Target, serine aminopeptidase S33 domain-containing protein: MTTRTDTELELTSRWGGRLAATFTPGTGDSAVLLLHGFLSDRRAGGRFDRLADEYSALGHAVLRIDLSGFGSSEGEVVDADRLLDDAHAALDHLDSRGLTRQILHGQSLGSAIALRVAPQRPHVETLVLTGALTGAGNGDTAYPFLDDEQLAAWYRDEDVRLRVDGSVDRTHVVVNRRRPKLGATGTQEELLGAVGVPVLVIHGDTGDQEEALAAITAAGEHLLPAGSRVVVIPGATHTFYESQDAVAALVSEWVSRRVPVAVPDAT

Starting nanobody, numbered sequentially along the chain: QLQLVESGGGLVQAGGSMRLSCAASGSLTNSYFGWHRQAPGKQRELVAAIGGSGTYYDDSVKGRFTISRDNTKNTVYLQMNSLKVEDTAVYYCARWIPIDWVAITYWGQGTQVTVSS

Backbone model:
């Protein structure tokens, strides 16, 4: 039983698809948008419930969406242009509520979305990125768990169905090599240089994936906007499942300074 | 540190065989590897790929080339048999570390393979 007051709602993405969302009201004019990682959803296995509690205790409204192709949202085949459309639509929703002091909080895939959306969003004041994808990507992504048939289908430009065991809302996520990918063009300097607001980047130091990401961030740390911070949590892995309290503490410290909640008028 | 060190290129007669090696730093788990080639005046093209459990071959090399990995040596191989003059190219090893929907790609420096008639 949650102690915060959550409302389930439905948004329409800019590409036209339906987005499942959860909204938690705050006490002022500020909000966070939580953006989940690949094969995840707006709960992120409970990690985003923990973060929603933290942000809500600080007085921020919380919006979290299932990105197109994930969870209970439409758009079976994952598409980077649609993922960007989803984030813009979610921020438009916050604007329509008068929640114009905005935090983008992204995990992994969600961090890549946040970095690319923020330059176009004047109400976003800071980013919080975990397991951050701060480098330029490429357009040719394959998954390490594909079998021979799936890998062949991938390179034949056919749809590949990825099983999502244990998900309440979706059993498969569909990907296709020919769909747009985040970071298909551009450099790290262009990506990080465009952000324009302070960024808190949180990495772990455990596991080849997170170590590689942390190294890419370290190489580009000088490219981050003024006032940005990179933190490495000892023992944390790419998912941060065992490091949620440490993440929450960093978030609370950072956000309280960067986006303080306005004290409501006595009138 | 993620590095790729290629070896095994050179000159070979048509119909011959050659094995390319790509030594990678760190564990090979959670990574895809690919061999690409670039012939003079052409775009770089994927030749073969290997993941944790799957392989892929371009139609032009299927049945003649074999990609494999040795996790104990952290090395990926491309065995090239029945070589043709049109296989002449610079061959590049690539390592992809897929993290969510994005991959971090590392490239080797390339090794020349020349097939003489």
């Amino acid at each position: 039983m949650t102690t915060r007051t959550d409302t389930e709602l439905e948004l329409t993405s800019r590409w036209g698809g339906r987005l499942a969302a959860t909204f938690t009201p705050g006490t002022g004019d500020s909000a966070v948008l939580l953006l989940h990682g690949f094969l995840s959803d707006r709960r992120a296995g409970g990690r985003f419930d923990r973060l929603a509690d933290e942000y809500s205790a600080l007085g921020h409204a919380v919006l979290r969406i299932d990105l197109s192709g994930f969870g209970s949202s439409e758009g079976e085949v994952v598409d980077a242009d649609r993922l960007l459309d989803d984030a813009h639509a979610a921020l438009d929703h916050l604007d329509s509520r008068g929640l114009t002091r905005q935090i983008l909080h992204g995990q992994s895939l969600g961090s890549a979305i946040a970095l690319r959306v923020a330059p176009q969003r004047p109400h976003v004041e800071t980013l919080v990125l975990t397991g951050a994808l701060t480098g330029a990507g490429n357009g040719d992504t394959a998954y390490p768990f594909l079998d021979d048939e799936q890998l062949a289908a991938w390179y034949r430009d056919e749809d590949v169905r990825l099983r999502v065991d244990g998900s309440v809302d979706r059993t498969h996520v569909v990907v296709n090599r020919r769909r747009p990918k985040l970071g298909a063009t551009g450099t790290q300097e262009e990506l990080l240089g465009a952000v324009g607001v302070p960024v808190l980047v949180i990495h772990g130091d455990t596991g080849d994936q997170e170590e590689a990401l942390a190294a890419i961030t370290a190489a580009g740390e000088h490219l981050l906007p003024a006032g940005s911070r990179v933190v490495v949590i000892p023992g944390a892995t790419h998912t941060f499942y065992e490091s949620q309290d440490a993440v929450a503490a960093l978030v609370s410290e950072w956000v309280s300074r960067r986006v303080p909640v306005a004290v409501p008028d006595a009138t | 540190q993620l590095q790729l060190v290629e070896s095994g290129g050179g000159l070979v007669q048509a119909g011959g065989s050659m094995r390319l090696s790509c030594a990678a730093s760190g564990s090979l788990t959670n990574s895809y590897f690919g061999w690409h080639r670039q012939a003079p005046g052409k775009q770089r093209e994927l030749v073969a790929a290997i993941g944790g459990s799957g392989t892929y071959y371009d139609d032009s090399v299927k049945g003649r080339f074999t990609i494999s990995r040795d996790n104990t040596k952290n090395t990926v191989y491309l065995q090239m048999n029945s070589l043709k003059v049109e296989d002449t190219a610079v061959y590049y090893c690539a390592r992809w570390i897929p993290i969510d929907w994005v991959a971090i790609t590392y490239w080797g420096q390339g090794t020349q393979v020349t097939v003489s008639s």

All structures here are computed rather than measured, so every effect on binding is a prediction.

## S53T in CDR2

Problem: Say whether S53T hurts or helps predicted binding to the target.

Solution: Neither. The binder's S53 hydrogen-bonds to the backbone of target L146, whereas threonine only grazes L146, D147 and D148. Elsewhere, binder R95 gains a salt bridge with target D208, which may offset the lost bond. The starting design remains the parent.

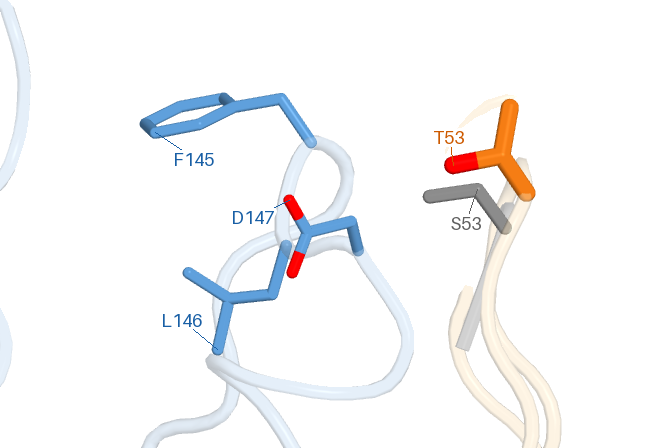
S53T, with the old side chain in gray, the new one in orange and target F145, L146 and D147 in blue. Throughout, dashed lines are the polar contacts of just the one model drawn; the description keeps to bonds found in a majority of the models.

## I104V in CDR3

Problem: I104V would impair recognition of the target. True?

Solution: Not true; predicted recognition stays steady. Isoleucine rests against A212 and I216 in a target helix. Valine, one carbon shorter, keeps only I216, suggesting that the A212 contact is dispensable. The parent keeps I104.

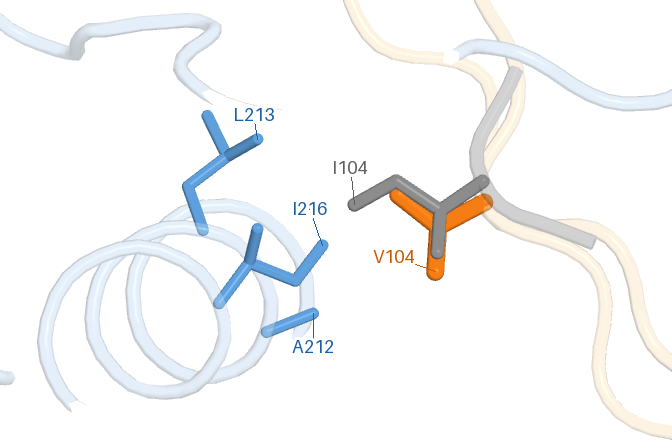
I104V beside target A212, L213 and I216.

## Y56N in CDR2

Problem: Does Y56N weaken or strengthen the binder's grip on the target?

Solution: It weakens the predicted grip. The tyrosine lies against L151 and Y155 on a target helix, a surface that small, polar asparagine probably cannot cover. The candidate has no reliably modelled placement, so its contacts are unknown. Y56 stays.

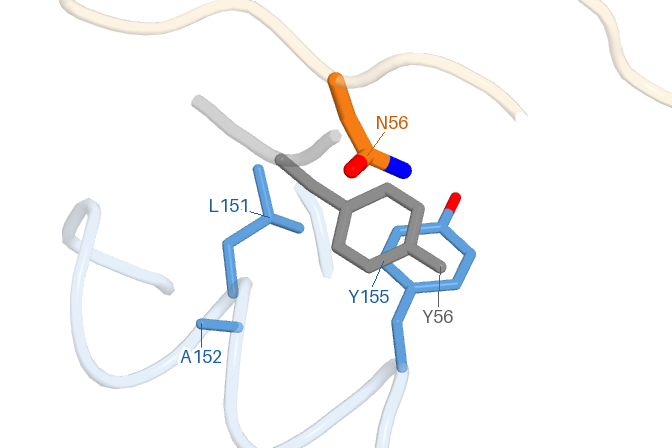
Y56N with target L151, A152 and Y155.

## S27G in CDR1

Problem: In what direction, if any, would S27G move binding?

Solution: Predicted binding stays put. Serine and glycine both merely brush target D208, so removing the side chain appears to cost little. The mutation is not carried forward.

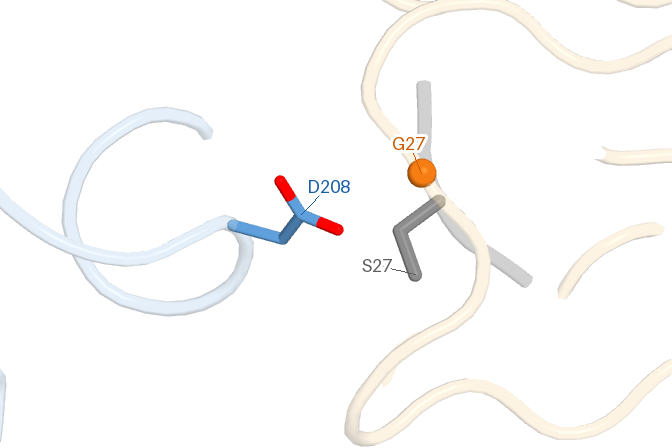
S27G near target D208.

## S31T in CDR1

Problem: Say whether S31T hurts or helps binding.

Solution: Neither is predicted. Serine only skims target P144, and threonine makes no consistent contact. Binder Y32 gains a hydrogen bond to the backbone of target F145, without evident benefit. The parent is unchanged.

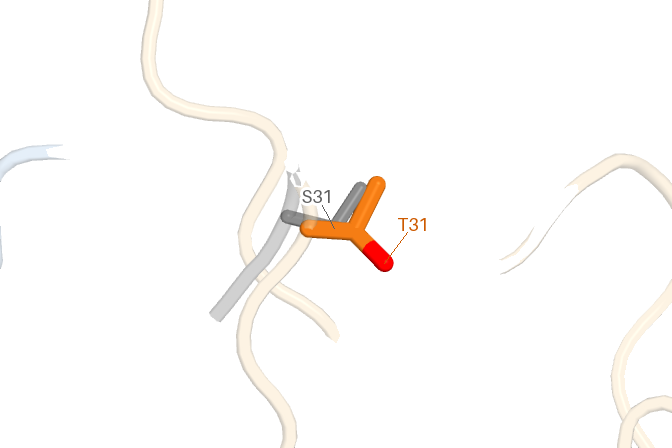
S31T, with no target residue near enough to be drawn.

## D100L in CDR3

Problem: D100L would impair recognition of the target. True?

Solution: True, recognition is predicted to suffer. The aspartate nestles against target F38 and L109 and hydrogen-bonds to both backbones and to S108. Leucine brings a bulkier, nonpolar group to this polar spot and may not fit, although the candidate's placement is too uncertain to show it. D100 stays.

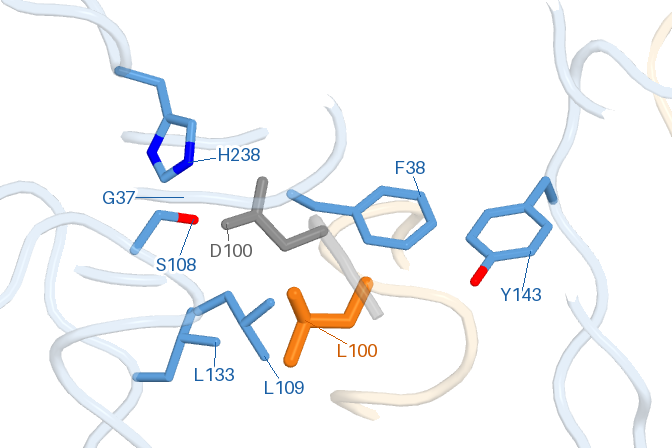
D100L among target F38, S108, L109 and H238.

## Y56M in CDR2

Problem: Could you tell me whether Y56M weakens or strengthens the binder's grip?

Solution: It weakens the modelled grip, and no dependable bound arrangement emerges. Methionine is hydrophobic, yet like asparagine it fails to replace tyrosine against target L151 and Y155. This suggests that the helix prefers a broad, rigid aromatic ring. The parent keeps Y56.

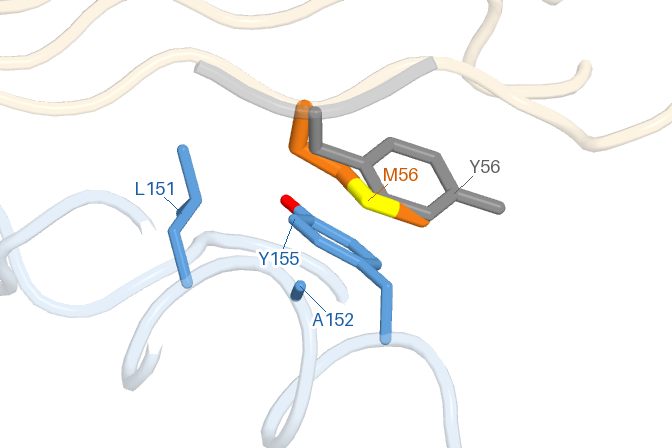
Y56M beside target L151, A152 and Y155.

## I99F in CDR3

Problem: In what direction, if any, would I99F move binding?

Solution: Downward, by prediction. Isoleucine fits among target L133, Q209, L213 and H238. Phenylalanine is also hydrophobic, but its larger, flat ring may be the wrong shape for that space. The candidate cannot be placed with confidence and is set aside.

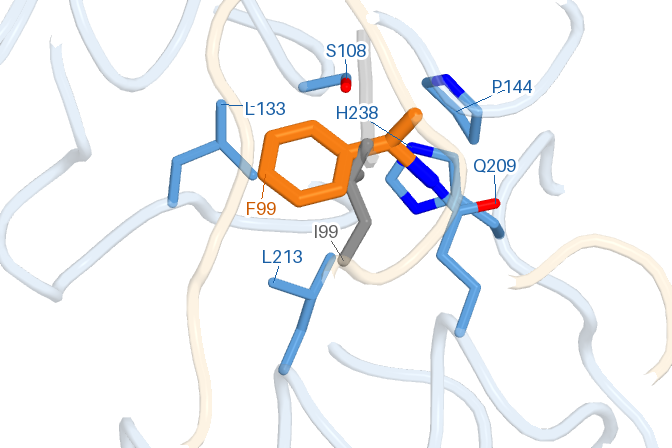
I99F among target L133, Q209, L213 and H238.

## D100W in CDR3

Problem: Say whether D100W hurts or helps binding.

Solution: It hurts predicted binding. Tryptophan cannot reproduce the carboxylate's hydrogen bonds to target S108 and the backbones of F38 and L109, and its own contacts are unresolved. As with leucine, nonpolar bulk in a tight site is a plausible cause. D100 is retained.

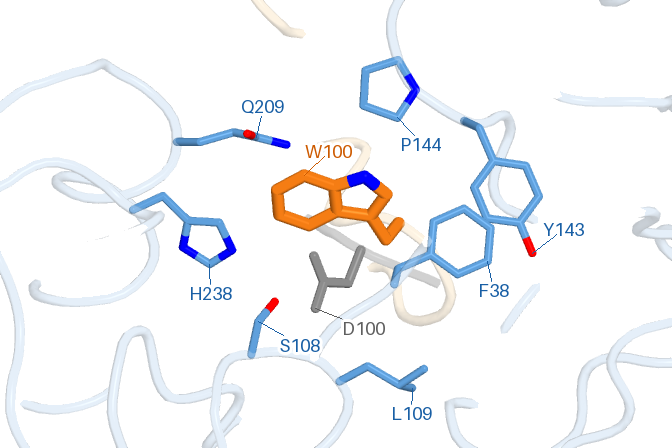
D100W with target F38, S108, L109 and Y143.

## S53K in CDR2

Problem: S53K would impair recognition of the target. True?

Solution: Not true; recognition is predicted to improve. Serine's hydrogen bond to the backbone of target L146 gives way to lysine packing against target F145. Binder R95 gains a salt bridge with target D208, while binder V102 loses contact with target L133. The same bridge accompanies S53T without benefit, so the likelier explanation is lysine's long hydrocarbon stem meeting F145. This candidate becomes the parent.

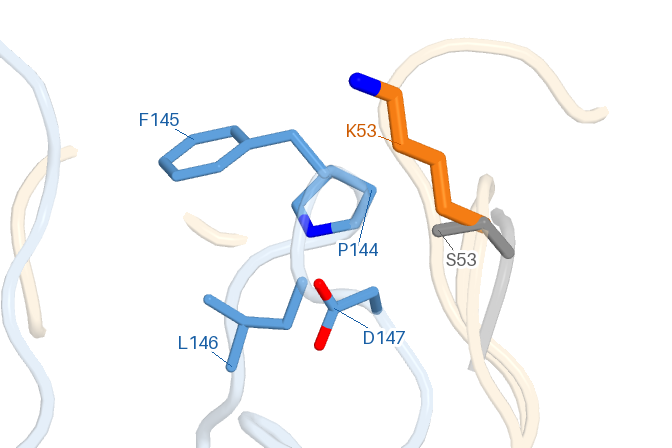
S53K beside target P144, F145, L146 and D147.

## Y32V in CDR1

Problem: Does Y32V weaken or strengthen the binder's grip on the target?

Solution: It greatly strengthens the predicted grip. In the parent, tyrosine touches target A142 and hydrogen-bonds to target Y155. Valine instead sits against target Y143 and P144, suggesting that a compact hydrophobic side chain fits this loop better. The gain comes although binder T55 loses a hydrogen bond to target D148 and binder I99 loses contact with target H238. Y32V joins S53K in the parent.

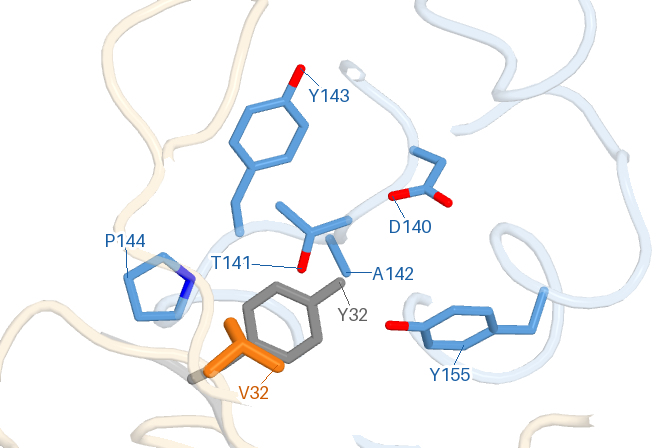
Y32V with target A142, Y143, P144 and Y155.

## W96S in CDR3

Problem: In what direction, if any, would W96S move binding?

Solution: Predicted binding moves upward. Tryptophan leans on target T141; serine keeps that contact and adds a hydrogen bond, so a small hydroxyl seems a better partner for this polar residue. Binder V32 also reaches T141 and binder W101 reaches target D79, while binder K53 loses a backbone hydrogen bond with target P144. W96S is carried forward with S53K and Y32V.

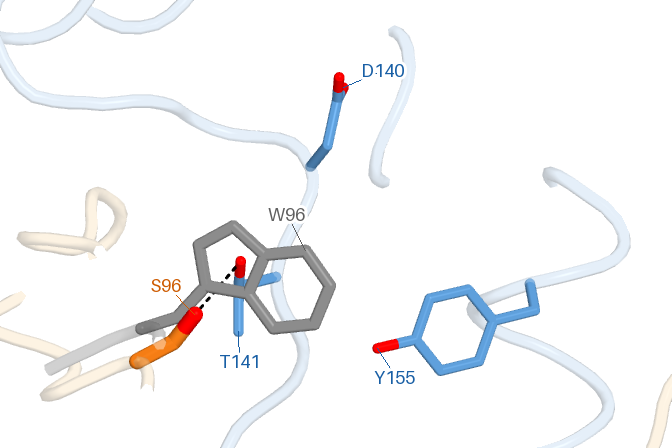
W96S near target D140, T141 and Y155.

## S31N in CDR1

Problem: Say whether S31N hurts or helps binding.

Solution: Neither, as modelled. Serine lies at the fringe of target P144, and asparagine only grazes P144 and D208. Binder P98 loses its packing against target Y143, at no clear cost. The parent keeps S31.

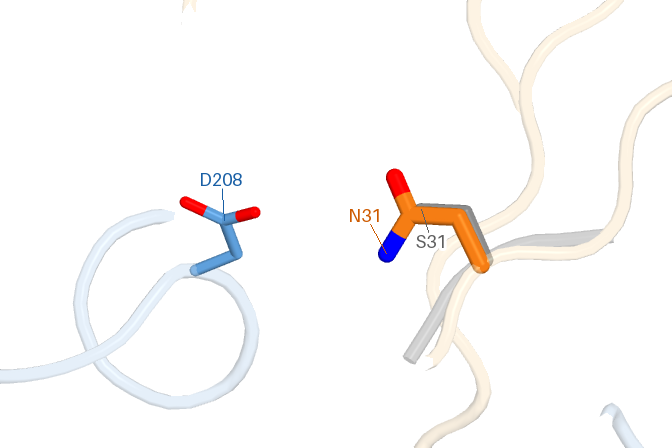
S31N near target D208.

## V32Y in CDR1

Problem: V32Y would impair recognition of the target. True?

Solution: True, predicted recognition is impaired. Valine fits against target T141, Y143 and P144. Tyrosine touches T141, A142, P144 and L151 and hydrogen-bonds to Y155, but gives up Y143. Hydrogen bonds also appear from binder T55 to target D148 and from the backbone of binder D100 to target Y143.

However, binder A49 loses contact with target Y155, and binder S96 and T105 lose hydrogen bonds to target T141 and N138, respectively. The large ring may make its own contacts at the expense of the surrounding fit. V32 stays.

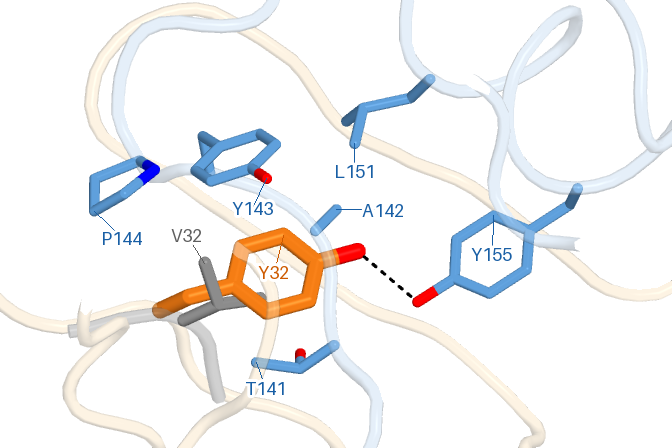
V32Y among target T141, A142, Y143, P144, L151 and Y155.

## D100G in CDR3

Problem: Could you tell me whether D100G weakens or strengthens the binder's grip?

Solution: Neither; the predicted grip is essentially unchanged. Aspartate packs and hydrogen-bonds with target F38, S108 and L109, while glycine scarcely reaches F38 and Y143. The contacts do not explain why this loss is tolerated. It does suggest that leucine and tryptophan fare badly because of their bulk more than the missing hydrogen bonds. The parent keeps D100.

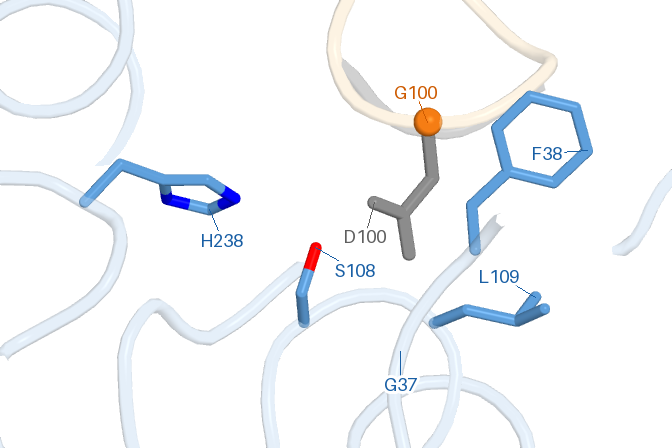
D100G with target G37, F38, S108, L109 and H238.

## What this target wants

The best design carries Y32V, S53K and W96S. It is predicted to bind far better than the start, with moderate confidence in the modelled interface.

Final nanobody: QLQLVESGGGLVQAGGSMRLSCAASGSLTNSVFGWHRQAPGKQRELVAAIGGKGTYYDDSVKGRFTISRDNTKNTVYLQMNSLKVEDTAVYYCARSIPIDWVAITYWGQGTQVTVSS

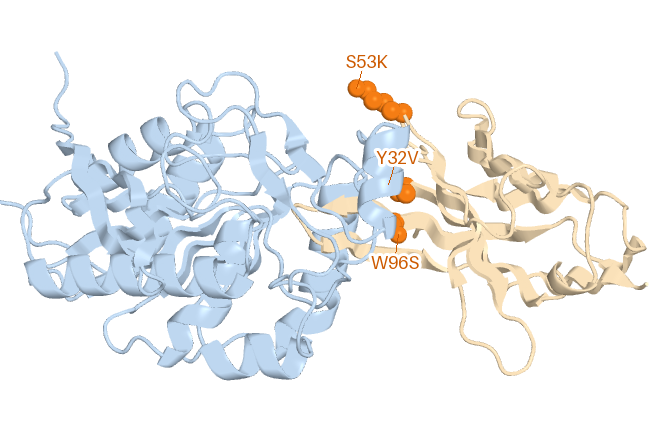
The whole final complex, with the target in pale blue, the binder in pale orange and the side chains that differ from the start as orange spheres.

The predictions favor a close fit along the target loop from T141 to L146. On the binder, that means compact, hydrophobic valine at 32, a small hydrogen-bonding serine at 96 and lysine's long side chain at 53, supported by backbone hydrogen bonds from G52 and G54. They also favor aromatic tyrosine at 56 against target L151 and Y155, and branched isoleucine at 99 among target L133, Q209, L213 and H238. Binder W101 packs broadly and binder R95 pairs with target D208, though neither position is tested by mutation.

Binder position 100 accepts aspartate or glycine, and the modest changes tried at 27, 31 and 104 make little predicted difference. The models disfavor large rings at 32, 96 and 99, leucine or tryptophan at 100, and giving up the ring at 56.